Engineer: The target is a bacterial GIY-YIG domain-containing protein: MDLHLKWHQPLSLTDDSANNGVYAVNLDPIPSTPGIYIFLRVHGATAECLYVGKANKLKERVKTQLNNSKLMQGIKNADAGKRRLLFGEFVPKKGQQQKNLLTIERTLIRHYLSIGDQLLNIKGTGLVKNSVSSERPVLKKFIPRVIYFEK

The starting binder is a nanobody, numbered sequentially: EVQLQASGGGFVQPGGSLRLSCAASGYSSLYTAMGWFRQAPGKEREFVSAINLINGDITYYADSVKGRFTISRDNSKNTVYLQMNSLRAEDTATYYCAPGLVLTENWRPEDVDYWGQGTQVTVSS

Co-folded model of the target and the binder:
Amino acid sequence: MDLHLKWHQPLSLTDDSANNGVYAVNLDPIPSTPGIYIFLRVHGATAECLYVGKANKLKERVKTQLNNSKLMQGIKNADAGKRRLLFGEFVPKKGQQQKNLLTIERTLIRHYLSIGDQLLNIKGTGLVKNSVSSERPVLKKFIPRVIYFEK
Amino acid sequence: EVQLQASGGGFVQPGGSLRLSCAASGYSSLYTAMGWFRQAPGKEREFVSAINLINGDITYYADSVKGRFTISRDNSKNTVYLQMNSLRAEDTATYYCAPGLVLTENWRPEDVDYWGQGTQVTVSS
């Protein structure tokens, strides 16, 4: 099965403390379609995924998450860098449905965990319990030190 | 160690050719695209071309360079190339390469999070 995402131009999160918020983003370019959204930080050549989410309606879900104080504060408290929002529309092929977004989300979460990103998704949840670990960190660019998998 | 080095610039006559190289390594795997931009004296930096870093099968070009410039990559060397043919005086600029989080058709300089050093291309009769 091949699940396809159409990614859009990333957006910047901006300070919203003047409106008693943490972050704001221009919602206009975000479609109200099914998809995946990613909060990330960018510091020069370094980029780190902070949160992966799925949505039946991307624009509406992002608007809701901007009001999620725990998530927004977690994004603010991450390491240095510009905060960006990346979003991709789910383009279903014949026989695919919105429930397949869960598979996409879980796959991306495990991918970013395996490359070492500090995801807010798994804080206190226990979503990822299975791993393969290696003791030879000199090999980490070839084999990550920890690879997460789903049984 | 992050490396982002554009090279291969020089002086060339109109109608001539140059090949630029961008050696890039050590940046995050979240960067999935590489782009070329250029800046002529007194002008703003503008998009030239972009390529998908995953397999190189998707490329975009600014209208001003379509049919004359070709972007490509060499997976074994982590190098992206810009072959510039049928060069014109208006192609004179400093050329920069930059990684992108997403491959899109309409890159803008404000969408770039990290710039490397540029290489000068001068097209003069």

Where does it sit?

Analyst: On the target's strands and adjoining loops. The binder's CDR1 meets target residues G44 to E48 and helix residue Y112. Its CDR3 lies against W7, Q9, P10, L40, V42 and L86, with binder D113 forming salt bridges to K82 and R84. All structures and binding effects here are computed, not measured.

Engineer: Binder L101, in CDR3, rests on target P10 and L40. What does L101I do to affinity?

Analyst: Predicted affinity decreases. No reliable pose emerges, so contacts cannot explain why.

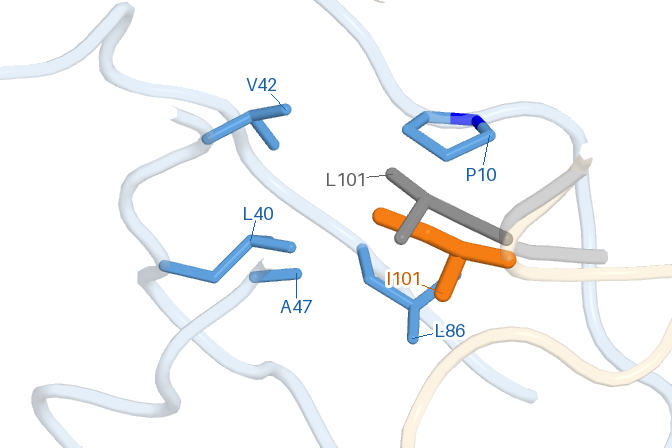
L101I near target P10, L40 and L86, with the old side chain gray, the new one orange and target residues blue. Only one of the repeated predictions is pictured each time, with dashes for its possible hydrogen bonds; the text goes by what most predictions agree on, which may be fewer bonds.

Engineer: Binder L103, also in CDR3, makes no consistent target contact. How does L103V stack up against the parent?

Analyst: Ahead in predicted binding, so it becomes the parent. V103 makes no consistent contact either, but binder I54 now meets target W7 and binder V102 reaches H8, while binder D111 lets go of Q9. The smaller side chain may act indirectly, resettling the loops.

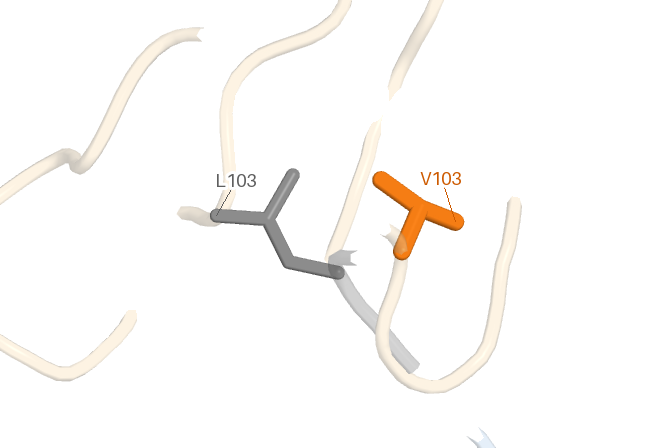
L103V, with the old binder overlaid on the new pose and no target residue near enough to draw.

Engineer: In CDR1, binder Y27 lies against target A45. Is Y27M a stronger or weaker binder?

Analyst: Weaker, by prediction. Methionine only grazes A45, binder S28 loses its backbone hydrogen bond to that residue, and the newly gained W7 and H8 contacts disappear. An aromatic ring probably braces CDR1 better than a flexible chain.

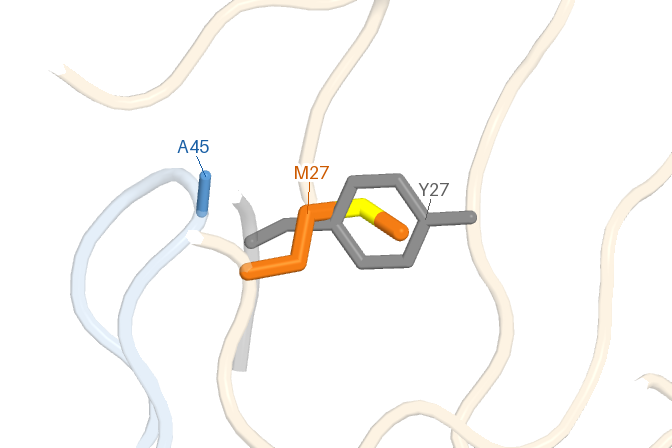
Y27M beside target A45.

Engineer: Binder I54, in CDR2, touches target W7. Does I54S help or hurt?

Analyst: Neither, in the model, so the parent stays. Serine leaves W7, while binder L101 gains target L86 and binder D111 bonds to Q9 again. The I54 contact seems dispensable, or these shifts offset its loss.

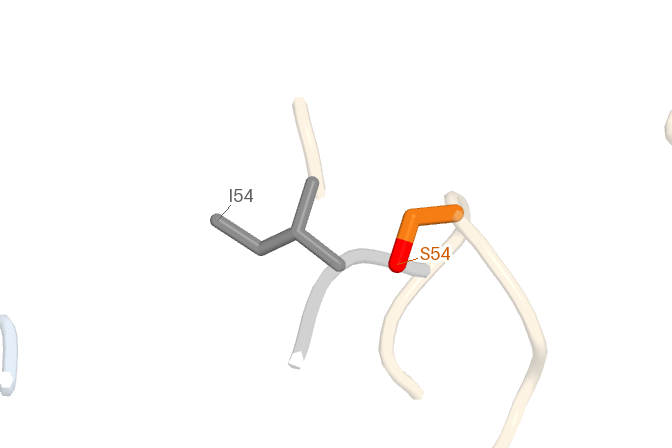
I54S, with the old binder overlaid on the new pose and no target residue within drawing range.

Engineer: Binder L30, in CDR1, contacts target A47, E48 and Y112. How does L30G affect the bound state?

Analyst: It is predicted to be greatly destabilised, with no dependable pose. Glycine removes the side chain and loosens the backbone, probably costing a hydrophobic anchor.

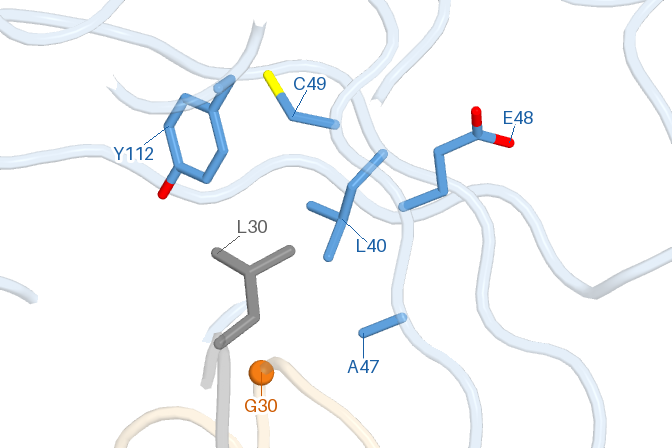
L30G near target L40, A47, E48 and Y112.

Engineer: Binder I54 sits on target W7, and binder L101 on P10 and L40. Does I54L/L101F reduce the hold?

Analyst: Yes, the modelled hold is reduced, and the pose is uncertain. A ring at 101 might crowd the site, but neither edit can be blamed separately.

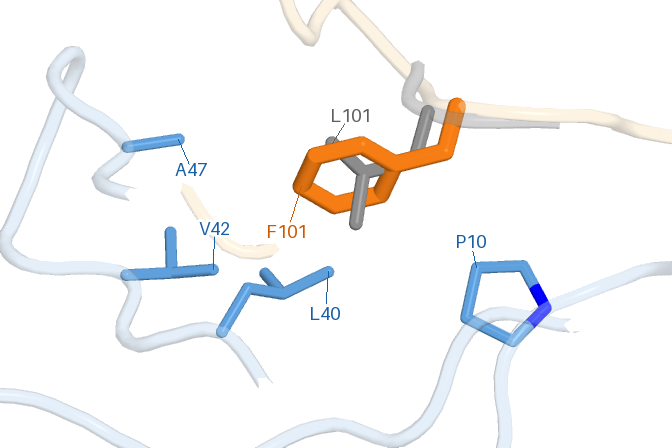
The L101F edit near target P10, L40, V42 and A47.

Engineer: What does L101Y alone do to affinity, replacing that same leucine against P10 and L40?

Analyst: Predicted affinity decreases sharply, again without a trustworthy pose. Tyrosine may be too bulky, and its hydroxyl poorly suited to this nonpolar patch.

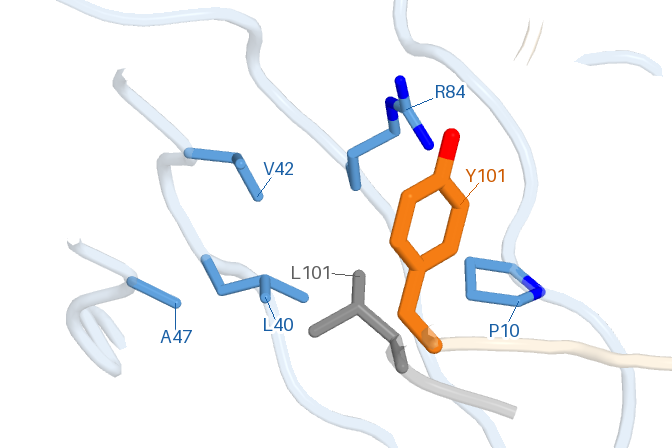
L101Y overlaid on the parent's pose, near target P10, L40, V42 and R84.

Engineer: Binder Y27 still touches target A45, and binder L101 touches P10 and L40. How does Y27W/L101I compare with the parent?

Analyst: It comes out ahead in the predictions, and both edits carry forward. W27 keeps A45, while I101 keeps P10 and trades L40 for L86. The larger ring may brace CDR1, and isoleucine may fit differently now. L101I alone is unfavorable in the starting design, so context seems to matter, but this variant cannot divide the credit.

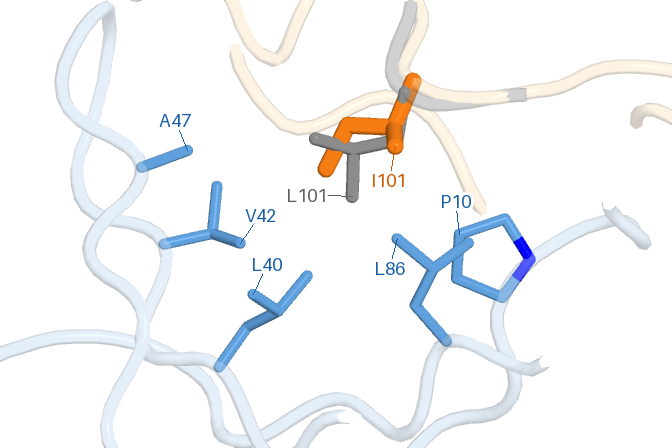
The L101I edit of this pair, near target P10, L40 and L86.

Engineer: In CDR1, binder S28 hydrogen-bonds to the backbone of target A45 and A47, and binder Y31 to that of G44. Is S28T/Y31F stronger or weaker?

Analyst: Much weaker, as computed. T28 retains only a contact with T46, and F31 lies against A45, T46 and A47 with no hydroxyl to offer G44. Losing all those hydrogen bonds is the likely cost, though the edits are not separated.

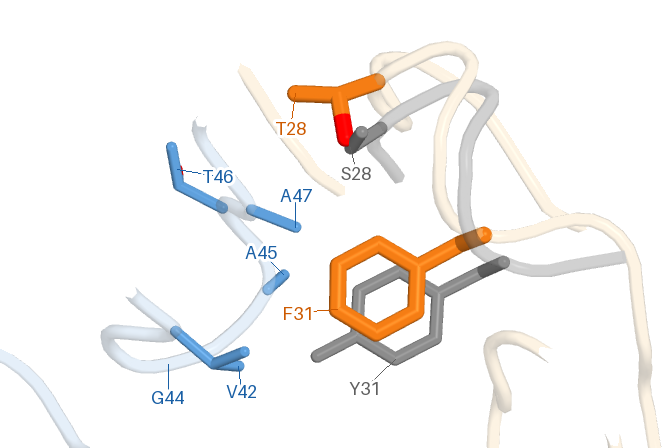
S28T/Y31F along target G44, A45, T46 and A47.

Engineer: Binder L30 now contacts target A47 and Y112. Does L30F help or hurt?

Analyst: It helps predicted binding, giving a new parent. F30 keeps both contacts and adds I38, L40, C49 and L86, while binder N55 gains a hydrogen bond to the backbone of target W7. The ring appears to fill a hydrophobic pocket that leucine only partly occupies.

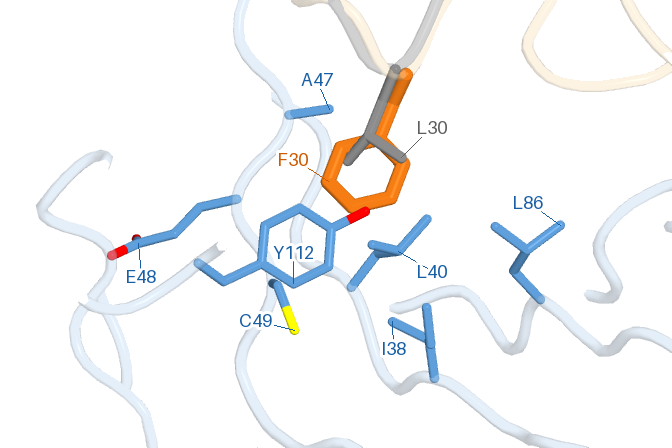
L30F among target I38, L40, A47, C49, L86 and Y112.

Engineer: With binder F30 in that pocket, what does F30E do to the bound state?

Analyst: The modelled complex is strongly destabilised, and no convincing pose remains. Glutamate would put a charge among nonpolar side chains and near target E48, both probably costly.

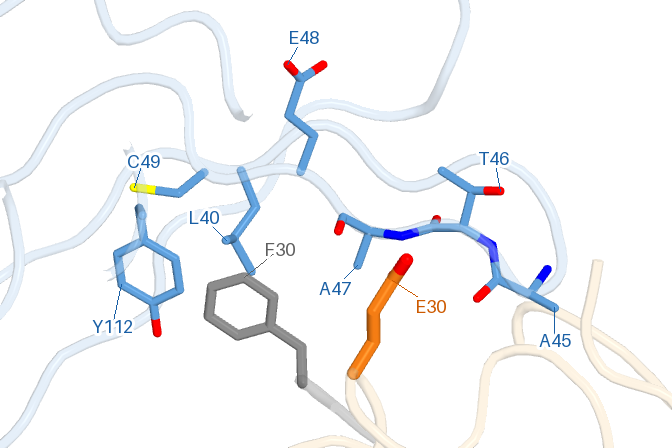
F30E overlaid on the parent's pose, near target L40, A47, E48 and Y112.

Engineer: Binder I101 rests on target P10 and L86. Does reverting it, with I101L, loosen the hold?

Analyst: Yes, the predicted hold is greatly reduced. Leucine touches P10, L40, V42 and R84 but leaves L86. Binder I54 and N55 both lose target W7, and binder V102 loses H8. In this parent, isoleucine's shape seems to seat the loops better, although leucine touches more of the target.

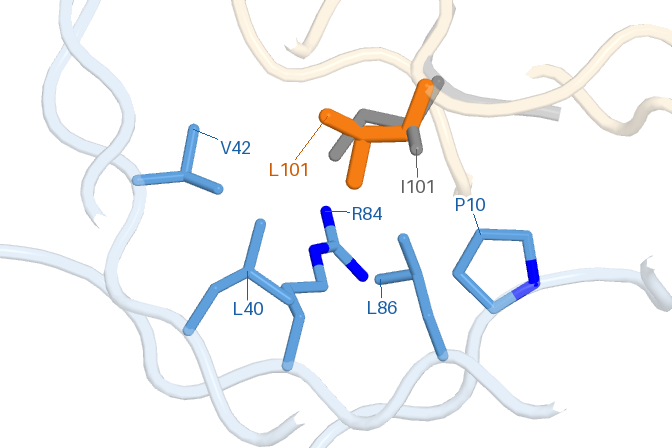
I101L near target P10, L40, V42, R84 and L86.

Engineer: Binder N106, in CDR3, just brushes target Q9. What is the effect of N106T on affinity?

Analyst: The predictions show no discernible effect, and the parent stays. Threonine also only skims Q9, so this position is probably peripheral.

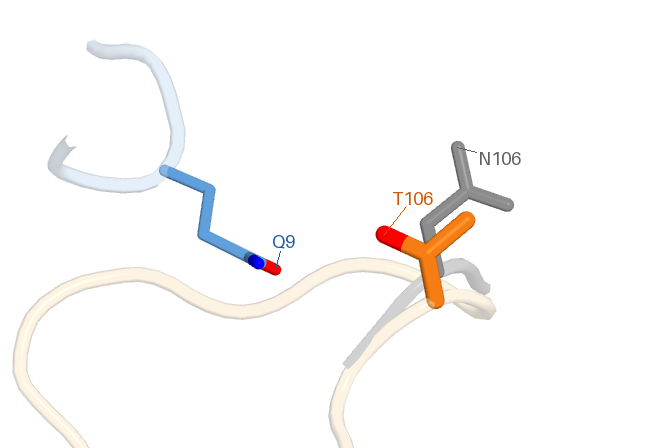
N106T near target Q9.

Engineer: Binder V102, in CDR3, lies along target W7, H8 and Q9. How does V102A stack up?

Analyst: Behind the parent in modelled binding. Alanine makes a backbone hydrogen bond with Q9 but gives up valine's packing, and CDR2 loses its W7 contacts. It is probably too small to support this edge.

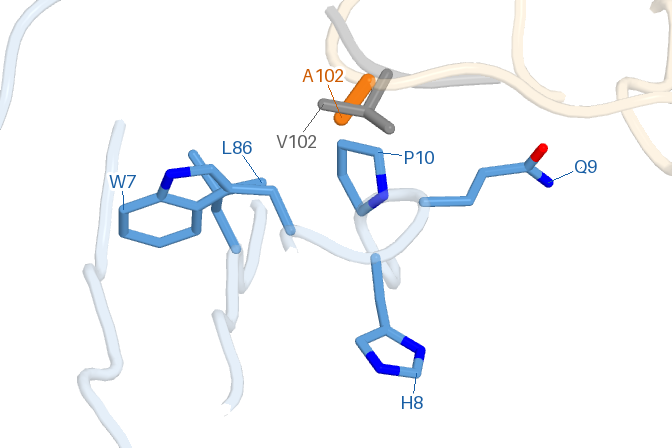
V102A beside target W7, H8 and Q9.

Engineer: And V102L, replacing the same valine along W7, H8 and Q9: stronger or weaker?

Analyst: Weaker, the model says. Leucine keeps all three contacts, but binder I101 loses target L86. The longer side chain may nudge its neighbor out of place.

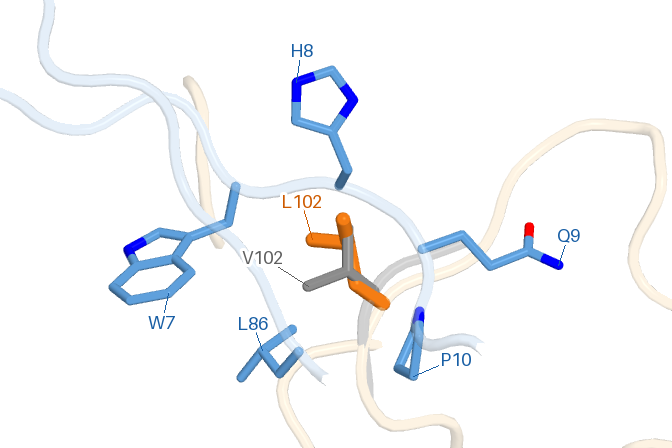
V102L near target W7, H8, Q9 and L86.

Engineer: Binder T104, in CDR3, hydrogen-bonds to target Q9 through both backbone and side chain. Does T104V help or hurt?

Analyst: It hurts predicted binding. Valine still touches Q9, but both bonds vanish, and a new one from binder D111 apparently fails to compensate. Since the shapes are similar, threonine's hydroxyl is probably what matters.

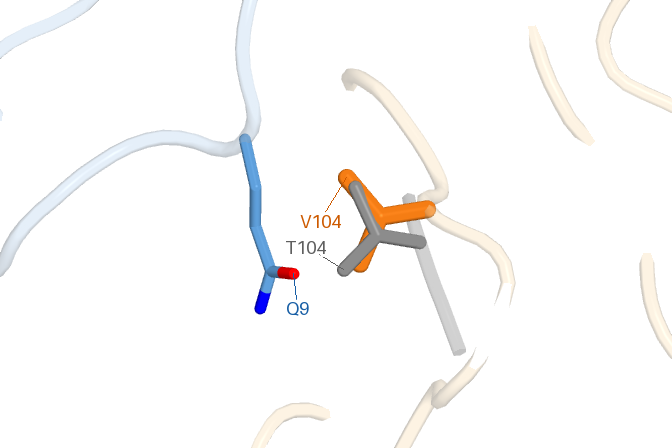
T104V beside target Q9.

Engineer: Which design is best overall?

Analyst: The one carrying Y27W/L30F/L101I/L103V. Its predicted binding is far better than the start's, with moderate confidence in the interface. Its sequence is: EVQLQASGGGFVQPGGSLRLSCAASGWSSFYTAMGWFRQAPGKEREFVSAINLINGDITYYADSVKGRFTISRDNSKNTVYLQMNSLRAEDTATYYCAPGIVVTENWRPEDVDYWGQGTQVTVSS

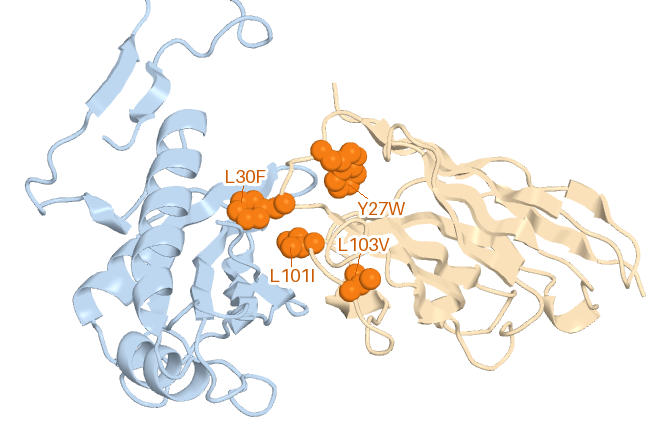
The final complex, with the target pale blue, the binder pale orange and side chains that differ from the start as orange spheres.

Engineer: What does this target want from a binder?

Analyst: The predictions favor phenylalanine at binder position 30, filling the pocket of target I38, L40, A47, C49, L86 and Y112. Around it, they favor an aromatic residue at 27 against A45, with S28 and Y31 bonding to the backbone of the target's G44 to A47 stretch.

In the binder's CDR3, they favor compact, beta-branched residues: I101 against P10 and L86 in the final context, V102 along W7 to Q9, V103 acting indirectly, and T104 offering its hydroxyl to Q9. Binder D113 keeps its salt bridges to target K82 and R84, though no variant tests them. Positions 54 and 106 tolerate serine and threonine, respectively.

The predictions argue against glycine or glutamate at 30, methionine at 27, tyrosine at 101, shrinking or lengthening V102, and edits that sacrifice the hydrogen bonds of CDR1 or T104.